# Mutations in a nanobody designed against bacterial single-stranded DNA-binding protein

The target, bacterial single-stranded DNA-binding protein: MTNIAILTGRIARDPDTRETKGGTNVTGITVVTDRPLRDKDGKTYKDENGYTAKESEFHRVTCFNGLAKTVGQYCSKGQLVSVQGRIHYTQWEDKDGVARYGTEILADKVDFLSRGSGSGDENDNTEAPEID

The starting nanobody, numbered sequentially along its chain: QVQLQESGGGLVQAGGSLRLSCAASGRTISTLEMGWFRQAPGKEREFVAAISAYGGSTNYADSVKGRFTISRDNAKNTVYLQMNSLKPEDTAVYYCAANDFFWFSDEYHYWGQGTQVTVSS

A model of the two together, with the target as the first chain:
């Protein structure tokens, strides 16, 4: 059975890195993907500021252990990345018995597709804007 | 869903040893952060030990460091707490817990029913 998620998008905020109570190294990144909005004729259109109207989605991506250290050290806001991983869902009851739900992508691989402003080594690519 | 079932509690004399087990079902423990907590009567529940997801890194409360060892057996889907050099102040209900959602959460969301450990002087 297959559970694969692949995203190409930009990091929306600087990575958040921590060590859990059990010593798990965890880095969280939010990856933004955009899609242009289209009218009834299938054409894109401009928003009130003159930019192509778009819908943005913010994906929670969690990295563990060695990958967590690499992403936490080398990624920064605005960087274009490719993420491959699996979709993970959680469900629990809080102290009041209320059902709570979470979803995230557990990353297996993160490729750095553009130069970041972080402290890590620069990848060999200079990112060019995507061309439709 | 993760279901946790503790066993191995009981009465033991000070200086003795006891091993607690926590059998998990519904999910493999190799992808969970597993922990042990305890609660003595009239006190708040406190952290005892934890073992990392995807690895074997461990952390312990200062009060048990050097005496307690957390481990896991992925083939049996079971977490253990080996408790040595037990003291009367270790008397408590011991809970197994699991954390499955790491996105900025420090909460353990799955809990067992608890097992009583009583250490007599």
């Amino acid at each position: 059975m297959t559970n694969i998620a692949i995203l190409t998008g930009r990091i929306a905020r600087d990575p958040d890195t921590r060590e859990t109570k059990g010593g798990t190294n965890v880095t969280g990144i939010t990856v933004v993907t955009d899609r242009p909005l289209r009218d009834k004729d299938g054409k894109t259109y401009k928003d009130e500021n003159g930019y192509t109207a778009k819908e943005s989605e913010f994906h929670r991506v969690t990295c563990f252990n060695g990958l967590a250290k690499t992403v936490g050290q080398y990624c920064s806001k605005g960087q274009l990345v490719s993420v491959q991983g699996r979709i993970h869902y959680t469900q629990w009851e809080d102290k009041d018995g209320v059902a709570r739900y979470g979803t995230e992508i557990l990353a297996d691989k993160v490729d750095f597709l553009s130069r970041g402003s972080g402290s890590g080594d620069e990848n060999d690519n200079t990112e060019a804007p995507e061309i439709d | 869903q993760v279901q946790l079932q503790e066993s191995g509690g009981g009465l033991v004399q000070a200086g003795g040893s006891l091993r607690l087990s926590c059998a998990a079902s519904g999910r493999t423990i190799s992808t969970l952060e597993m922990g042990w907590f305890r609660q003595a009567p009239g006190k708040e529940r406190e952290f005892v030990a934890a073992i990392s997801a995807y690895g074997g890194s461990t952390n312990y409360a200062d009060s048990v460091k050097g005496r307690f060892t957390i481990s896991r057996d992925n083939a049996k889907n079971t977490v253990y707490l080996q408790m040595n050099s037990l003291k009367p102040e270790d008397t408590a209900v011991y809970y197994c817990a699991a954390n499955d959602f790491f996105w900025f959460s420090d909460e353990y969301h799955y809990w067992g029913q608890g097992t009583q450990v009583t250490v007599s002087s």

Every structure described here, and every gain, loss or lack of change in binding, was estimated by computation rather than measured.

## A53S

The first mutation added a hydroxyl to Ala53 in CDR2, whose backbone hydrogen-bonded to target Thr24. Predicted binding was about the same, and the starting nanobody remained the working design. Ser53 made no lasting contact with the target, which suggested that the hydroxyl had found no useful partner.

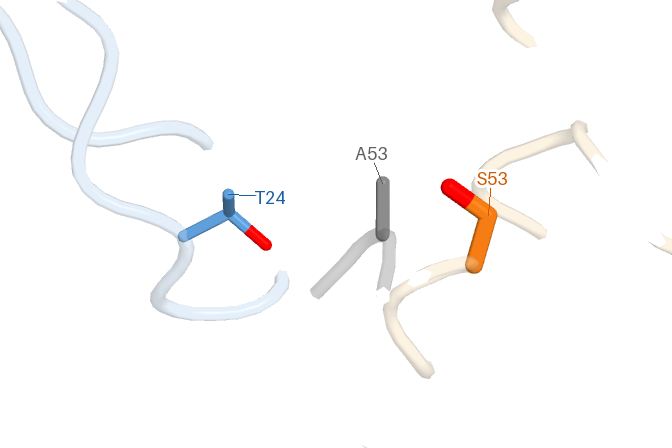
A53S beside target Thr24, with the old side chain in gray, the new one in orange and the target in blue. Only one of the repeated predictions is pictured each time, with dashes for its possible hydrogen bonds; a bond that most other predictions lack is treated as absent in the text.

## N59K, F102V and D106E

In CDR2, Asn59 hydrogen-bonded to the backbone of target Lys21. In CDR3, Phe102 grazed target Glu104, and Asp106 formed a salt bridge with target Arg18. Replacing all three left computed binding essentially unchanged, and the mutations were set aside. Lys59 lay against target Gly22 and Gly23, Val102 against target Thr90 and Trp92, and Glu106 against Arg18 without the salt bridge. New packing may have offset the lost polar bonds.

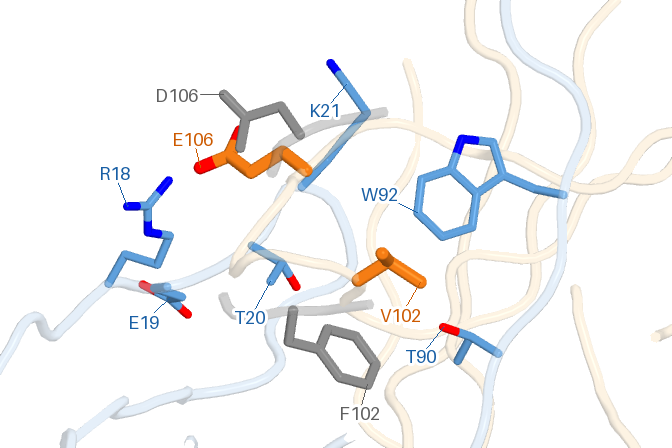
F102V and D106E near target Arg18, Thr90 and Trp92, with the old binder overlaid on the new pose.

## Y54E

Glutamate replaced Tyr54 in CDR2, which rested on target Phe64 and hydrogen-bonded to target Arg86. This design outperformed the start in silico and became the working design. Glu54 only brushed target Asn65, while binder Ala50 met target Lys21 and binder Ser57 bonded to the backbone of target Gly22. Hydrogen bonds to target Thr24 and His88 were lost, so the contacts did not readily explain the gain.

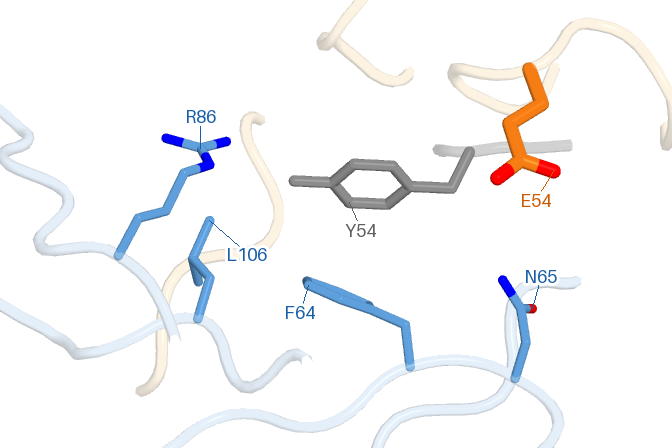
Y54E with target Phe64, Asn65 and Arg86.

## Y108Q

Tyr108 in CDR3, which lay against target Lys21, was changed to glutamine. Predicted binding was far weaker, and tyrosine was retained. The nanobody could not be placed reliably on the target. An aromatic ring plausibly gave the lysine's long aliphatic chain a broad surface that glutamine could not supply.

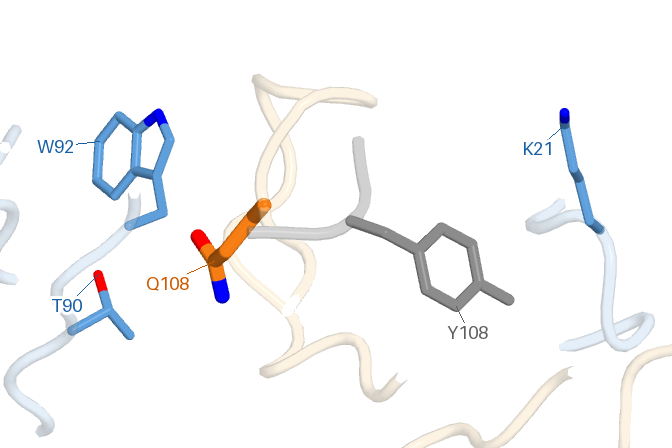
Y108Q with target Lys21, Thr90 and Trp92.

## A50T, F104I and H109W

This design altered binder Ala50, which touched target Lys21; Phe104, which had no consistent partner; and His109, which leaned on target Trp92. By the model it was much less likely to bind, and it was discarded. No dependable binding geometry emerged. Added bulk at position 50 or 109 may have crowded the interface, but the three effects could not be separated.

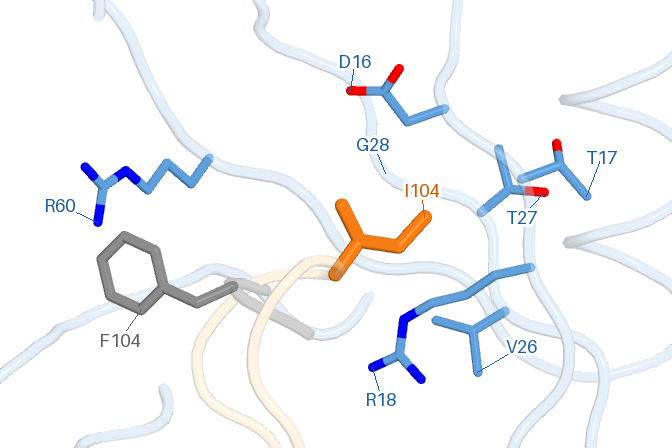
F104I near target Asp16, Arg18, Val26 and Arg60.

## D100H

Histidine was introduced at Asp100, a CDR3 residue hydrogen-bonded to target Thr90. Computed binding went down, so aspartate stayed. His100 still touched Thr90 but no longer bonded to it, and binder Phe102 gained contact with target Arg60. The site appeared to prefer a compact hydrogen-bond acceptor to a ring.

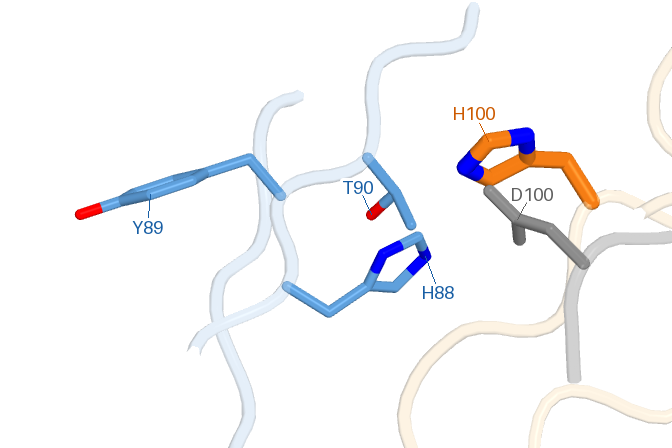
D100H beside target His88, Tyr89 and Thr90.

## A53F and F101Y

Two binder residues were enlarged together: Ala53, by now without a stable contact, and Phe101, which sat against target Thr20, Thr24 and Phe64. Predicted binding was stronger, and both mutations joined Y54E in the working design.

Phe53 now covered target Phe64, whereas Tyr101 hydrogen-bonded to target Arg60 and lay across target Thr90, Gly102, Thr103 and Glu104. Binder Glu54 also bonded to target Asn65, and binder Asp100 traded its bond to target Thr90 for bonding to target His88. The rings may have cooperated, one taking over Phe64 while the other reached a more polar patch suited to its hydroxyl, although neither mutation was tested alone.

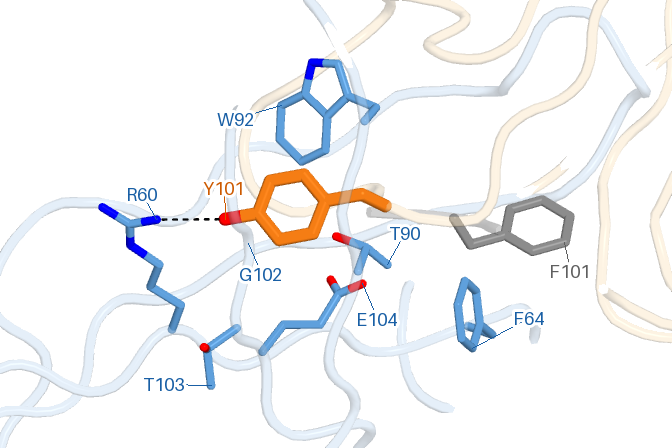
F101Y among target Arg60, Phe64, Thr90 and Glu104.

## H109Y

Binder His109, in contact with target Trp92, was exchanged for tyrosine. The design underperformed badly in silico and was dropped. Tyr109 held no persistent contact, and binder Tyr101 lost touch with target Gly102 and Thr103. The longer ring probably fitted poorly beside the tryptophan and disturbed other parts of CDR3.

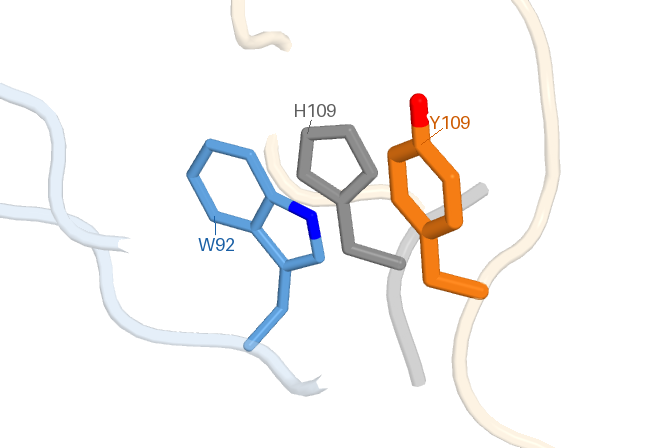
H109Y beside target Trp92.

## Y110Q

Tyr110 in CDR3 hydrogen-bonded to the backbone of target Gln91 and rested against target Trp92. With glutamine in its place, computed binding fell sharply, and the working design stood. Gln110 preserved the hydrogen bond but not the contact with Trp92, implying that aromatic packing was an important part of the tyrosine's contribution. Bonds lost elsewhere, to target His88 and Ile29, may have added to the cost.

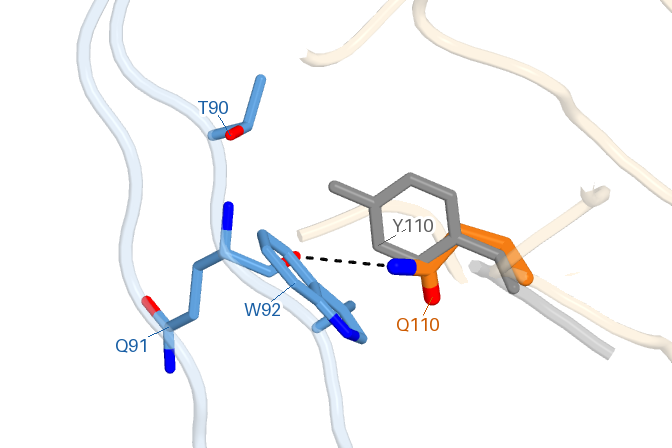
Y110Q with target Thr90, Gln91 and Trp92.

## D100R

Arginine reversed the charge of binder Asp100, which bonded to target His88 through both backbone and side chain. The model rated this design far less likely to bind, and it was not kept. Arg100 retained the backbone bond, but its side chain merely lay against His88, and binder residues 102 to 104 each lost contact with part of the target. As with histidine, a larger residue lacking the carboxylate seemed ill suited here.

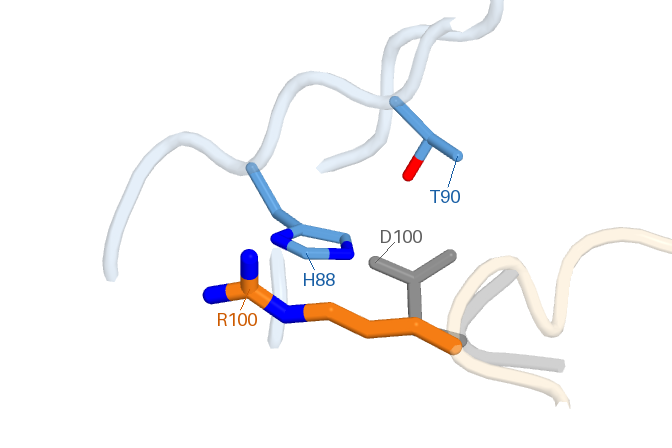
D100R beside target His88 and Thr90.

## Y101A

This mutation removed the ring of binder Tyr101, which bonded to target Arg60 and spanned target Thr90 and Gly102 to Glu104. Predicted binding was much weaker, so tyrosine remained. Ala101 reached only Thr90, and binder Glu54 lost its bond to target Asn65. A methyl group presumably could not replace either the ring's coverage of the strands or its hydroxyl.

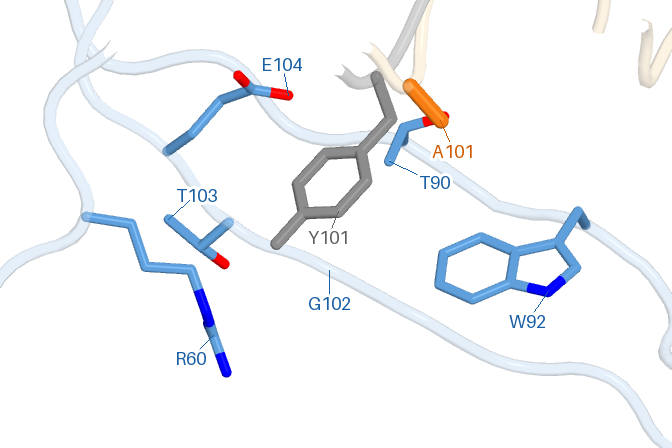
Y101A among target Arg60, Thr90, Gly102, Thr103 and Glu104.

## S57F and Y110E

Binder Ser57 touched target Gly23, while binder Tyr110 engaged target Trp92 and the Gln91 backbone. Mutating both drove computed binding steeply down, and neither change was adopted. The model found no convincing arrangement of the complex. Losing the ring at position 110 was a likely cause, given Y110Q, though the bulk of Phe57 could also have contributed.

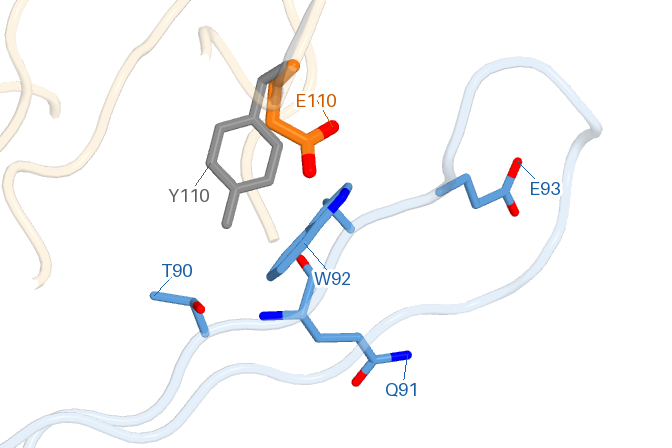
Y110E near target Gln91, Trp92 and Glu93, with the variant overlaid on the earlier design's pose.

## E33A, S52P and D100T

Glu33 in CDR1 hydrogen-bonded to target Thr20 and the backbone of target Lys21 and Gly22. Binder Ser52 skimmed target Gly22 and Thr24, and binder Asp100 bonded to target His88. The triple mutant greatly underperformed the working design in silico and was rejected. Its placement was uncertain. Removing both carboxylates may have cost polar anchors, and proline may have distorted CDR2.

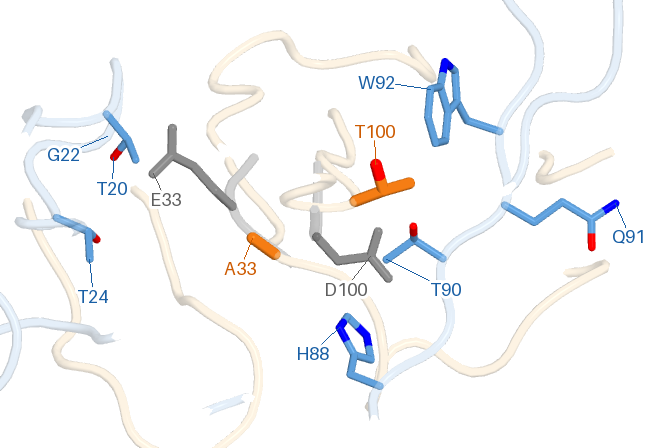
D100T and E33A with target Thr20, Gly22, His88 and Thr90.

## E33N, F102P and D106F

Binder Glu33, bonded to target Thr20 through Gly22, was next mutated with two CDR3 residues. Phe102 touched target Thr20 and Phe64 and made backbone hydrogen bonds to target Arg18 and Glu104, while Asp106 paired with the charge of Arg18. Binding became far less likely by the model, and the working design was unchanged. No trustworthy pose was obtained. Proline lacks an amide hydrogen and could have disrupted the backbone bonding, but either accompanying mutation might also have been responsible.

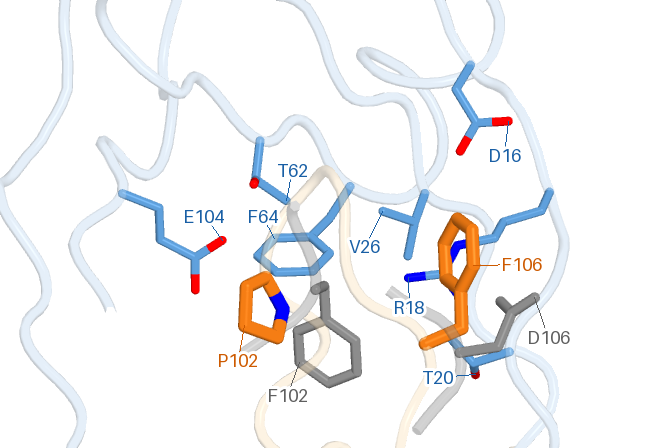
F102P and D106F near target Arg18, Phe64 and Glu104, with the variant overlaid on the earlier design's pose.

## H109Q

Glutamine took the place of binder His109 next to target Trp92. Predicted binding held roughly level, and histidine was kept. Gln109 maintained contact with Trp92 and also reached target Thr90. Set against H109Y, this suggested that a moderate size mattered more here than aromaticity.

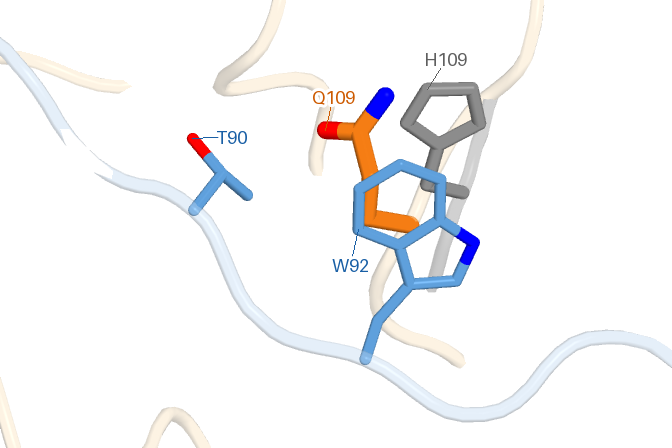
H109Q beside target Thr90 and Trp92.

## F104Y, S105P and D106T

Three consecutive CDR3 residues were replaced. Phe104 lay against target Arg13, Asp16, Gly28 and Ile29, while Ser105 held target Arg18 through a backbone hydrogen bond and Asp106 held it through a salt bridge. Computed binding went up markedly, making this the working design.

Tyr104 only grazed target Arg60, Pro105 nestled against target Arg18 and Val26, and Thr106 hydrogen-bonded to Arg18. Binder Asp100 regained its bond to target Thr90. Proline may have stiffened the loop in a favorable shape while adding nonpolar contact, but the gain could be assigned only to the three mutations together.

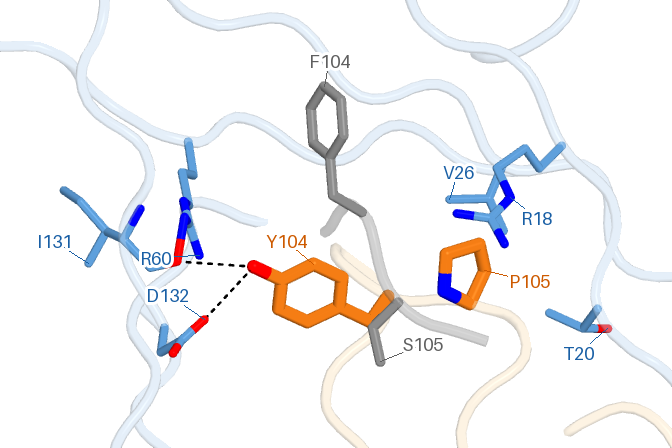
F104Y and S105P near target Arg18, Val26 and Arg60, with the old binder overlaid on the new pose.

## D100G, W103F and H109D

In CDR3, Asp100 bonded to target His88 and Thr90, and His109 touched target Trp92. Between them, Trp103 covered target Gly28, Ile29, Arg60 and Val61, with its backbone bonded to target Glu104. Changing all three made predicted binding far weaker, and the mutations were not retained. The complex could not be modelled with confidence. A more flexible backbone, a smaller ring and a charge beside Trp92 were all plausible causes.

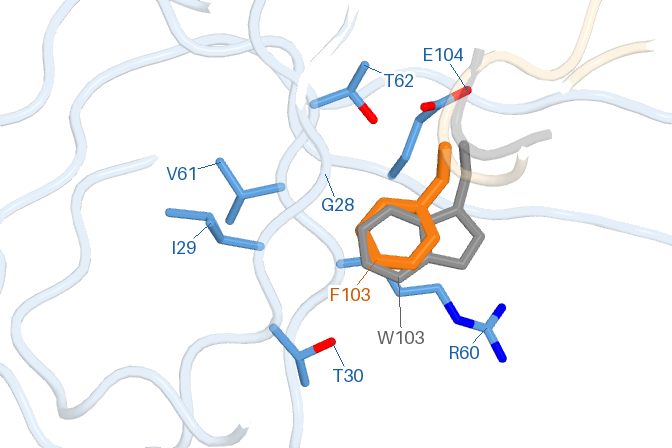
W103F among target Gly28, Ile29, Arg60 and Val61.

## The final design and what the target favored

The best design carried A53F, Y54E, F101Y, F104Y, S105P and D106T. It far outperformed the starting nanobody in silico, and its interface was predicted with confidence.

Its sequence: QVQLQESGGGLVQAGGSLRLSCAASGRTISTLEMGWFRQAPGKEREFVAAISFEGGSTNYADSVKGRFTISRDNAKNTVYLQMNSLKPEDTAVYYCAANDYFWYPTEYHYWGQGTQVTVSS

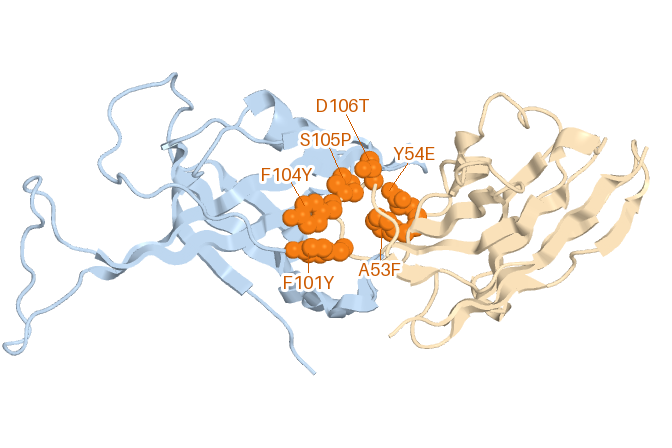
The final complex, with the target in pale blue, the binder in pale orange and side chains that differ from the start as orange spheres.

The predictions favored a CDR3 that spread aromatic side chains over the target's strands. Single mutations gave the clearest support to three binder tyrosines: Tyr101 at target Arg60 and Gly102 to Glu104, Tyr108 at target Lys21, and Tyr110 at target Trp92. Binder Phe102 and Trp103 added packing and backbone bonds to target Glu104, though neither was tested alone. Position 100 favored a small acidic residue near target His88 and Thr90, and position 109 accepted histidine or glutamine. In the company of Tyr104, binder Pro105 and Thr106 suited target Arg18 without a salt bridge.

Outside CDR3, the favored design held target Thr20 to Gly22 with hydrogen bonds from binder Glu33, Ser57 and Asn59, and surrounded target Lys21 with nonpolar binder Phe37, Phe47 and Ala50. Binder Phe53 covered target Phe64, while binder Glu54 bonded to target Thr24 and Asn65.

The predictions disfavored removing the rings at binder positions 101, 108 and 110, placing histidine or arginine at 100, and placing tyrosine at 109. Both designs that replaced binder Glu33 also fared poorly, although each carried other mutations.